The target is the PqqA binding protein of Methylococcus capsulatus.

Target sequence: MSLQPDTLLELSPLLRMQWEEAQQRYVILYPEGMIELNETAAAILELCDGQHNLTSIVDKLERKYDASGIEPDVREMLESALNNGWIREIIAY

Starting nanobody, numbered sequentially along the chain: QLQLVESGGGLVQAGGSMRLSCAASRNILLAAVGWHRQAPGKQRELVAKILLSVTDYADSVKGRFTISRDNTKNTVYLQMNSLKVEDTAVYYCAAEEEFYADDYWGQGTQVTVSS

Modelled complex:
């Protein structure tokens, strides 16, 4: 299912995102392991806090990195994260 | 799988210029891409890094080297000006895949600066 631009996103409650001092990078902790995140992934997933959607995530990243035209690539990463079960959509009724 | 191919290396006189290219097999717009170098008998060192428009440089190359990208060609460049003999090294391109901290590396291209 394709991601809607105004749907709020949050990290799965089964996961925890944590700064790892030894590695100097963020990790995702899940019940059976750990994944080391690169800088881009950490920046995107940090914004999946239940208060941002695709549109606002793209806006914040474009401002942070002085960039434009990244929506298709950010969308693809967010859809991958949804497919991996790392984030979920907050659906209003 | 992401593949990186460096090109543009060779022999150049001190004070000269050279541009290296790192061509990616797929879109790397959101990937952090770095140029590293390893001189004989030395540890590999990060020379320059780019993520979108944000760049960072090793102190030894600031003002002489410029990293840039052409997203329409999935290519990252290293423009090297005012080359010195100590810039002699094998230059490697490295990029991170999607979410993960693991780097993919090119095979390297030799840069030799003669006096």
């Amino acid at each position: 299912m394709s991601l809607q631009p105004d749907t709020l996103l949050e990290l799965s409650p089964l996961l925890r995102m944590q700064w790892e001092e030894a590695q100097q990078r963020y990790v995702i902790l899940y019940p059976e392991g750990m994944i080391e995140l690169n800088e881009t992934a950490a920046a995107i997933l940090e914004l999946c806090d239940g208060q941002h959607n695709l549109t606002s995530i793209v806006d914040k990243l474009e401002r942070k990195y002085d960039a434009s035209g990244i929506e298709p690539d950010v969308r693809e990463m967010l859809e991958s994260a949804l497919n991996n079960g790392w984030i979920r959509e907050i659906i209003a009724y | 799988q992401l593949q990186l191919v460096e090109s543009g290396g060779g022999l150049v006189q001190a004070g000269g210029s050279m541009r290296l290219s790192c061509a990616a097999s797929r879109n790397i717009l959101l990937a952090a891409v770095g140029w590293h170098r390893q001189a004989p008998g030395k540890q590999r060192e990060l020379v320059a890094k780019i993520l979108l428009s944000v760049t960072d440089y090793a102190d030894s190359v600031k003002g002489r080297f410029t990293i840039s990208r052409d997203n329409t060609k999935n290519t990252v460049y290293l423009q090297m000006n005012s080359l010195k003999v100590e810039d002699t090294a094998v230059y490697y391109c490295a990029a991170e895949e999607e979410f993960y901290a693991d780097d993919y590396w090119g095979q390297g291209t030799q840069v030799t600066v003669s006096s």

All structures and binding outcomes here are computer predictions, not measurements.

Leu51His + Leu52Tyr edits two leucines in the binder's CDR2 loop, which rest against target Glu39, Tyr65 and Ala67. Is the binder predicted to attach better afterwards? No, far less well. No reliable pose emerges, and neither edit can be singled out.

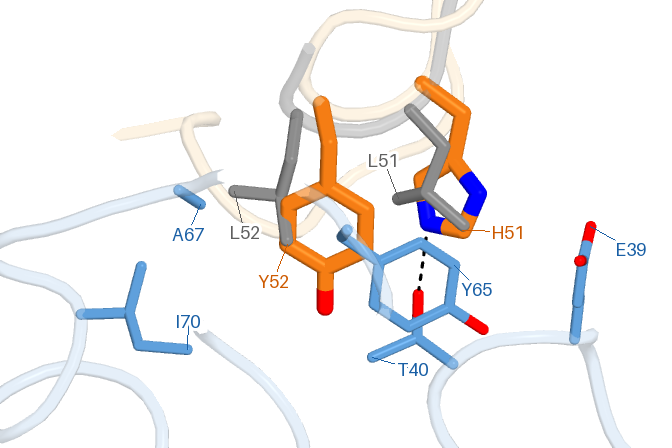
Leu51His + Leu52Tyr near target Glu39, Tyr65 and Ala67, with old side chains gray, new ones orange and target residues blue. Throughout, dashed lines are the polar contacts of just the one model drawn; a bond that most other predictions lack is treated as absent in the text.

Glu96Tyr + Ala101Tyr alters CDR3, where Glu96 touches target Asn38 and Ala101 meets target Arg25 and Glu36. Is this variant expected to bind more tightly than the current lead? No, far less tightly. Its placement is uncertain, and two added rings may be too bulky here.

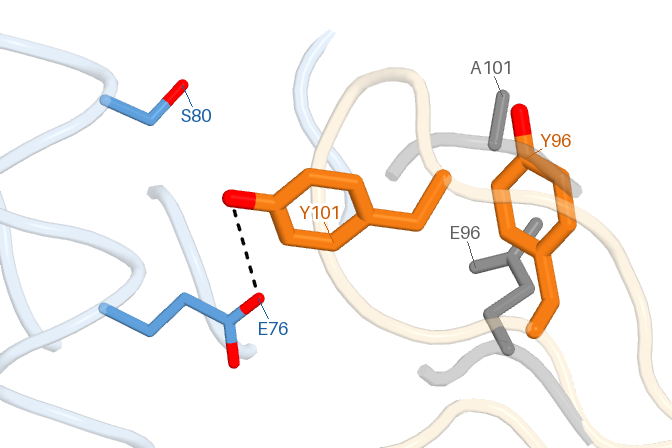
Glu96Tyr + Ala101Tyr with target Glu76 and Ser80, the old binder overlaid on the new pose.

Ala32Tyr + Ser53Gly replaces an alanine without steady contact and a serine hydrogen-bonded to the backbone of target Tyr65 and Asp66. Is predicted binding worse? Yes, far worse. With no dependable pose, contacts cannot explain the loss.

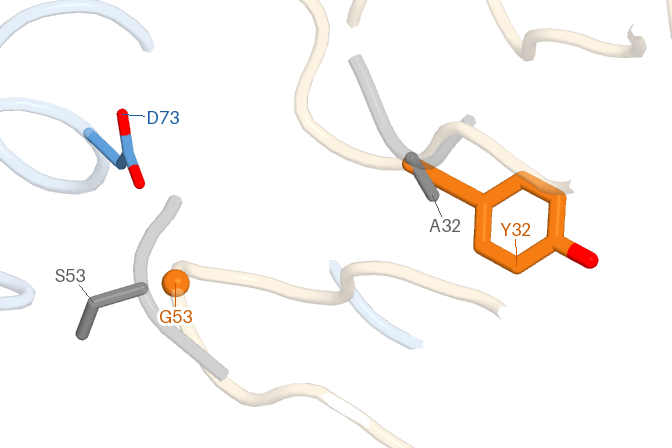
Ala32Tyr + Ser53Gly with target Asp73, the old binder overlaid on the new pose.

Does Leu51Lys + Leu52Phe, replacing the two leucines against target Tyr65, improve predicted attachment? No, it is far poorer, and the pose is unresolved. Both variants that make binder position 51 polar fare badly, suggesting that its hydrophobic contact matters, although both also change position 52.

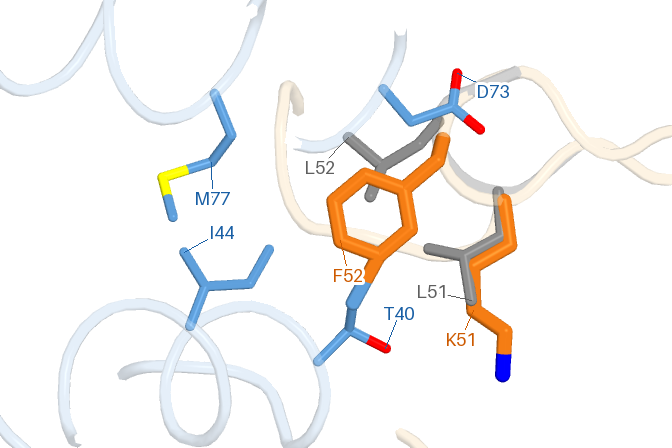
Leu51Lys + Leu52Phe with target Thr40, Ile44, Asp73 and Met77, the old binder overlaid on the new pose.

Ser53Gly + Asp103Tyr removes the serine bonded to target Tyr65 and Asp66, plus an aspartate without steady contact. Is modelled binding tighter? No, about as tight, so the starting design stays. Gly53 bonds backbone to backbone with target Tyr65, perhaps compensating for the missing hydroxyl. This tolerance points to Ala32Tyr as the likelier problem earlier.

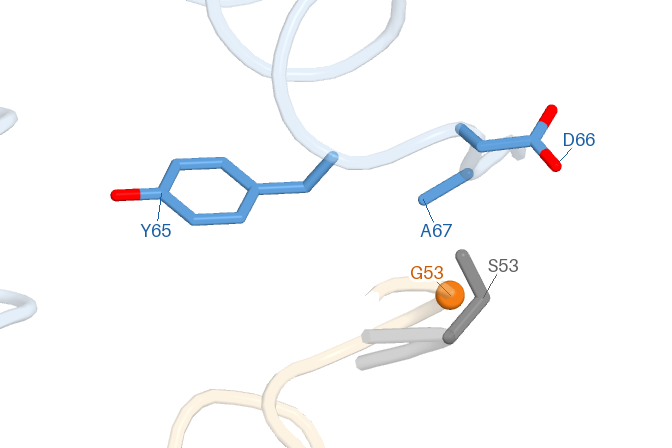
Ser53Gly beside target Tyr65, Asp66 and Ala67.

Is Ala32Leu + Asp102Glu, at two positions with no lasting target contact, expected to bind worse? Yes, far worse, with no trustworthy pose. Both enlargements of binder Ala32 accompany large losses, so a small residue there may preserve the loop's shape.

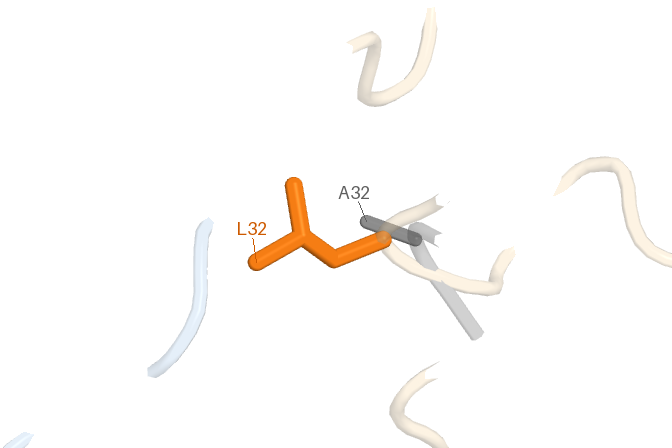
Ala32Leu, with no target residue near enough to draw.

Leu52Phe + Asp103Leu changes the leucine on target Tyr65 and Ala67 and an aspartate with no steady partner. Is the binder predicted to attach better? Yes, and this becomes the current lead. Phe52 keeps the same neighbours, Leu103 gains none, and hydrogen bonds to target Asp66 and Ser80 disappear. The ring may fill the space better, but the contacts do not explain the gain.

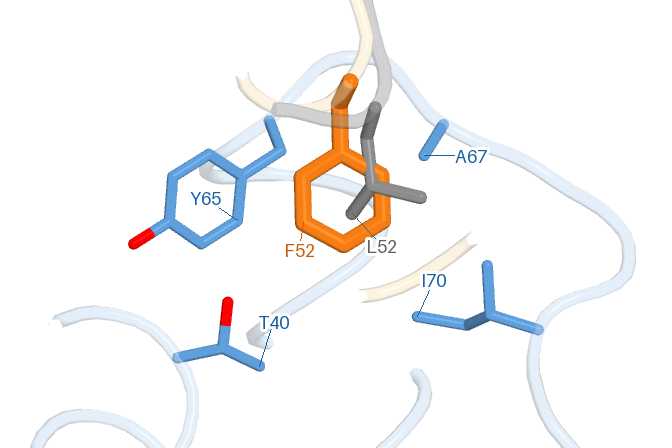
Leu52Phe among target Thr40, Tyr65, Ala67 and Ile70.

Phe52Leu + Ser53Gly removes that ring from target Tyr65 and Ala67, along with a serine now just grazing target Tyr65 and Asp66. Is computed binding tighter? No, about as tight, and the current lead stays. Leu52 also reaches target Ile70, and Gly53 bonds to the backbone of target Tyr65. Leucine seems an adequate substitute in this setting.

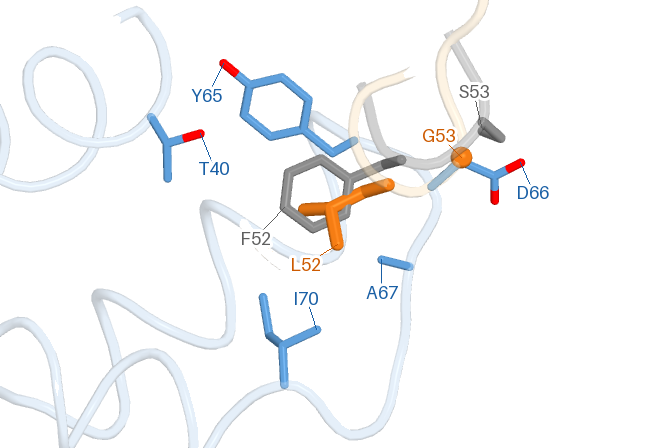
Phe52Leu + Ser53Gly near target Tyr65, Asp66, Ala67 and Ile70.

Glu98Ala + Tyr100His changes two CDR3 residues whose backbones bond to target Asn38, with the tyrosine also lying against target Ile35 and Trp86. Is this variant expected to bind worse? Yes, far worse. Its pose is unreliable. Histidine may be too polar for that hydrophobic patch, or losing Glu98 may unsettle the loop.

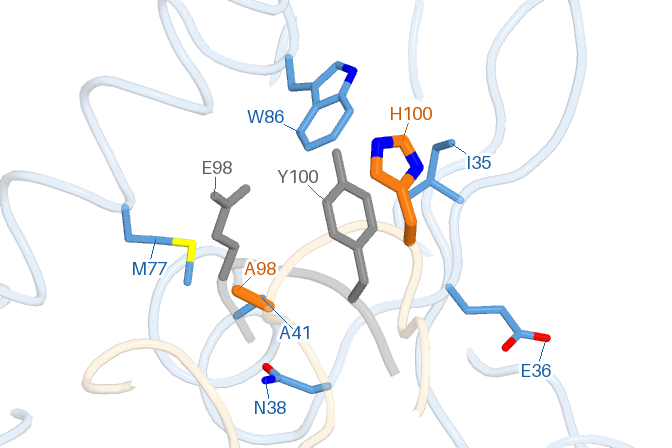
Glu98Ala + Tyr100His near target Ile35, Asn38 and Trp86.

Leu29Ile + Phe52Leu edits a CDR1 leucine on target Ile70 and the ring on target Tyr65 and Ala67. Is the binder predicted to attach better? No, about as before, and neither edit is kept. Ile29 shifts to target Asp73, while Leu52 retains the ring's partners. These conservative swaps probably preserve similar packing.

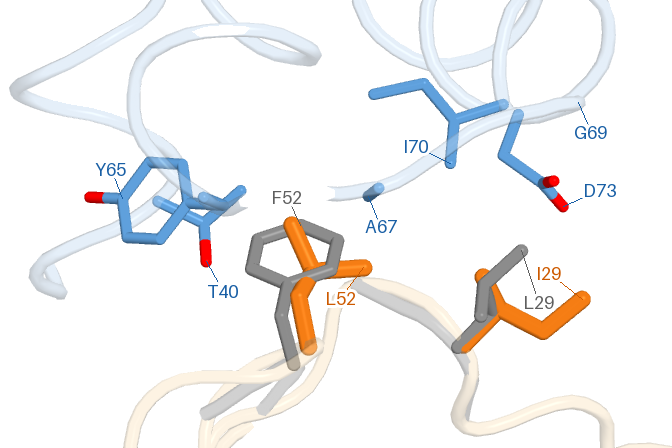
Leu29Ile + Phe52Leu with target Tyr65, Ala67, Ile70 and Asp73.

Leu29Ile + Ala31Asn replaces the leucine on target Ile70 and an alanine with no regular partner. Is modelled binding tighter? Yes, and this variant becomes the current lead. Ile29 rests on target Asp73, Asn31 brushes target Asn38, and binder Phe52 gains contact with target Ile70. Snugger packing of that ring may contribute, though neither edit is tested alone.

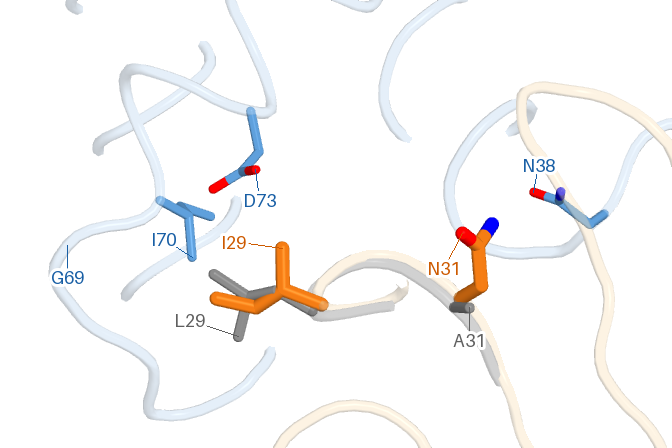
Leu29Ile + Ala31Asn near target Asn38, Ile70 and Asp73.

Phe52Thr + Glu97Ser changes the ring now nestled among target Thr40, Tyr65, Ala67 and Ile70, and a glutamate grazing target Asn38. Is predicted binding worse? Yes, far worse. Thr52 reaches only target Tyr65. The backbone of Ser97 bonds to target Asn38, and binder Glu96 gains a salt bridge with target Arg25, but these polar links apparently cannot replace the lost hydrophobic packing.

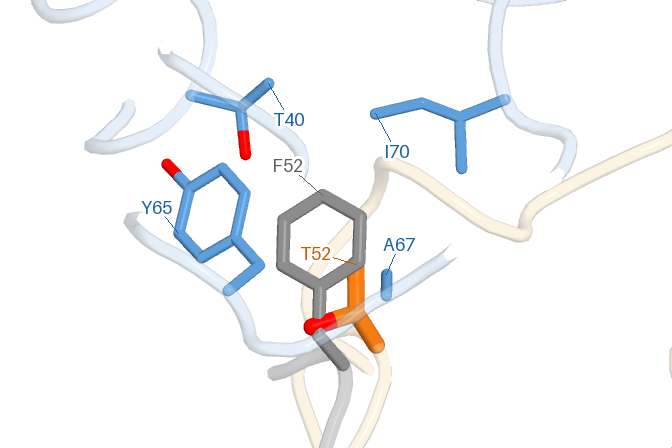
Phe52Thr among target Thr40, Tyr65, Ala67 and Ile70.

Ile29Arg + Phe52Tyr alters the isoleucine on target Asp73 and the same ring. Is the binder expected to attach better? No, about as before, so the current lead stays. Arg29 forms a salt bridge with target Asp73 and bonds to the backbone of target Gly69. Tyr52 hydrogen-bonds to target Thr40 but loses target Ala67 and Ile70. Polar gains and packing losses may cancel.

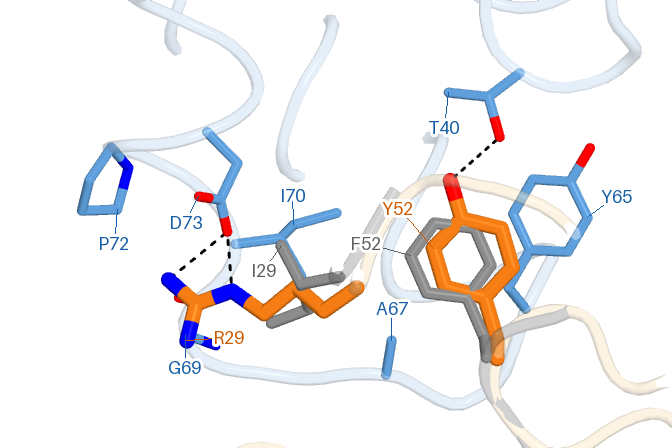
Ile29Arg + Phe52Tyr with target Thr40, Tyr65, Gly69 and Asp73.

Val54Leu + Phe99Tyr edits a valine currently without steady contact and a phenylalanine surrounded by target Ala41, Met77, Ser80, Ala81 and Trp86. Is computed binding tighter? No, slightly less tight. Leu54 meets target Tyr65, while Tyr99 bonds to the backbone of target Met77 and trades target Ser80 for Leu45. Burying a hydroxyl in this largely nonpolar pocket may cost more than its bond returns.

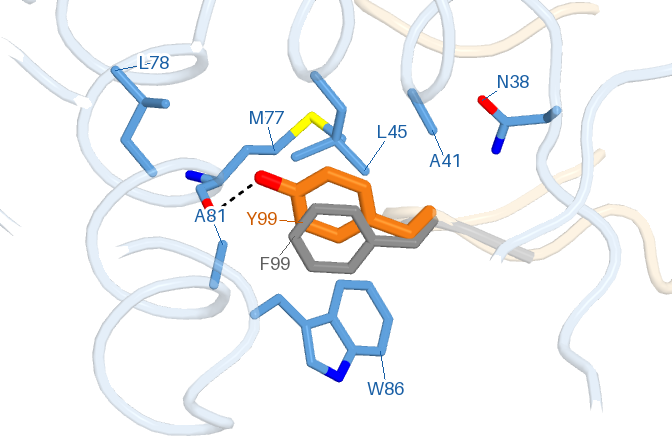
Phe99Tyr among target Ala41, Leu45, Met77, Ala81 and Trp86.

Phe52Ala + Val54Ile replaces the ring against target Thr40, Tyr65, Ala67 and Ile70, together with that valine. Is this variant predicted to bind worse? Yes, worse. Both new residues touch only target Tyr65, and binder Ala101 loses its backbone bond to target Glu36. As with threonine, a small side chain at binder position 52 probably leaves the site underfilled.

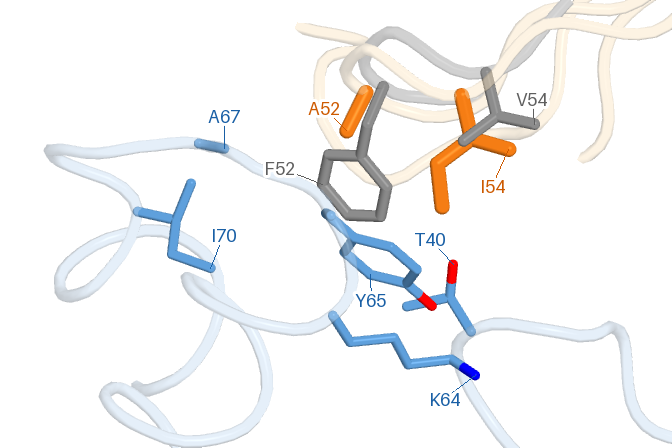
Phe52Ala + Val54Ile near target Thr40, Tyr65, Ala67 and Ile70.

Glu96Asp + Glu97Phe changes two glutamates, the first resting on target Asn38 and the second skimming it. Does modelled attachment improve? Yes, and both edits join the current lead. Asp96 keeps its contact and adds a hydrogen bond to target Asn38, which Phe97 only brushes. The shorter acid may place its carboxylate better, although removing a negative charge near an acidic target surface could also help.

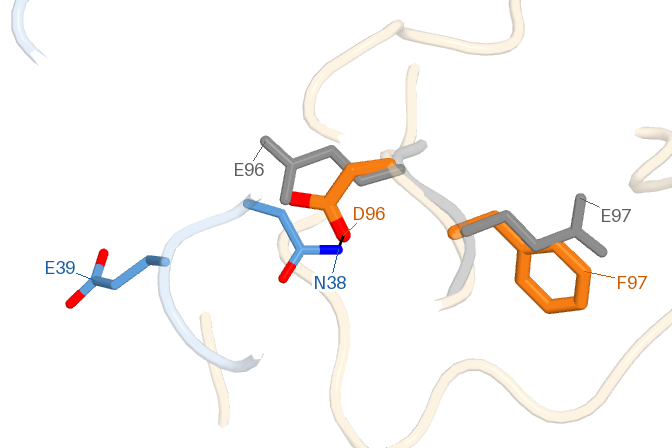
Glu96Asp + Glu97Phe beside target Asn38 and Glu39.

Ile29Val + Tyr100Leu edits the isoleucine now on target Ile70 and Asp73 and the tyrosine on target Ile35 and Trp86. Is it expected to bind more tightly? No, about as tightly, and the current lead stays. Val29 keeps only target Asp73. Leu100 loses the ring's packing but retains the backbone bond to target Asn38, suggesting that the ring itself is dispensable.

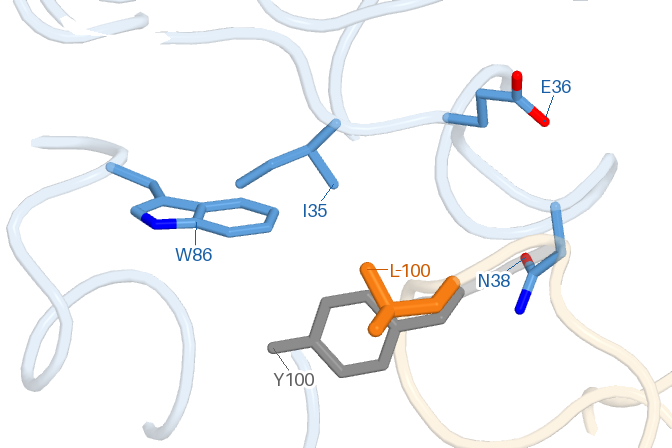
Tyr100Leu with target Ile35, Glu36, Asn38 and Trp86.

Phe99Met + Ala101Asn replaces the ring in the pocket by target Met77 and Trp86, and the alanine on target Arg25 and Glu36. Is predicted binding worse? Yes, worse. Met99 keeps the same neighbours and Asn101 adds hydrogen bonds to both of its partners, so the contacts do not explain the loss. Flexible methionine may fit less snugly, or asparagine may be costly to strip of water.

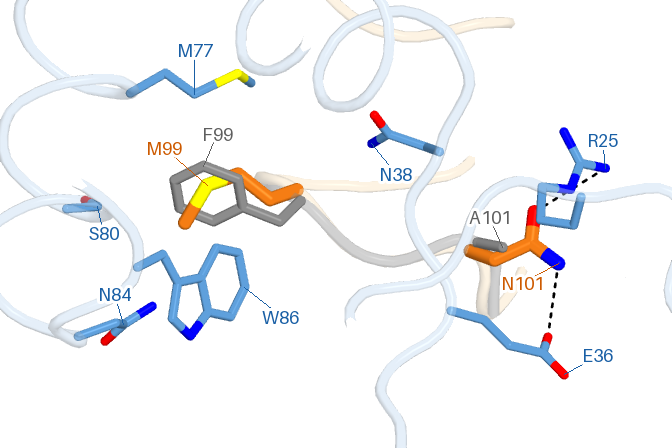
Phe99Met + Ala101Asn with target Arg25, Glu36, Met77 and Trp86.

The best design overall carries Leu29Ile + Ala31Asn + Leu52Phe + Glu96Asp + Glu97Phe + Asp103Leu. It is predicted to bind far better than the start, with a confidently modelled interface.

Final sequence: QLQLVESGGGLVQAGGSMRLSCAASRNIILNAVGWHRQAPGKQRELVAKILFSVTDYADSVKGRFTISRDNTKNTVYLQMNSLKVEDTAVYYCAADFEFYADLYWGQGTQVTVSS

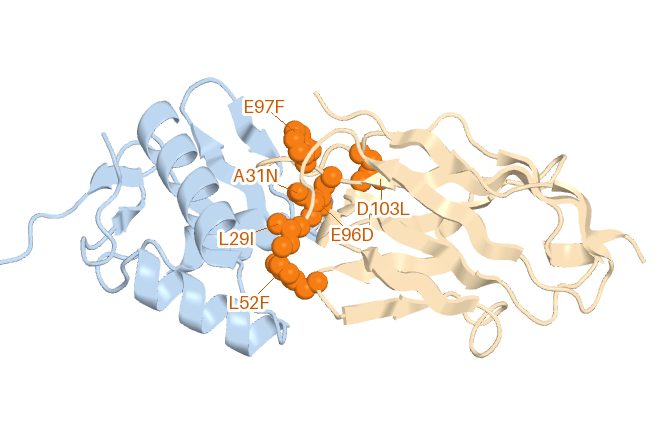
The final complex, with the target pale blue, the binder pale orange and side chains that differ from the start as orange spheres.

The predictions favor a CDR3 whose backbone, from binder position 98 to 101, hydrogen-bonds with target Glu36 and Asn38. Binder Phe99 fills the pocket lined by target Ala41, Met77, Ala81 and Trp86, and binder Asp96, paired with Phe97, adds a bond to target Asn38. They also favor hydrophobic side chains around target Tyr65 and Ile70: binder Leu30, Leu51 and a large residue at 52, where phenylalanine serves well and leucine or tyrosine is tolerated. Binder position 29 accepts varied side chains, 53 accepts glycine, and 100 accepts leucine.

Because every edit comes paired with another, the cautions are inferences. In the binder, the predictions argue against enlarging Ala32 or Ala101, making 51 polar, shrinking 52 to alanine or threonine, replacing Phe99, and combining Glu98Ala with Tyr100His. Extra hydrogen bonds alone do not reliably improve predicted binding.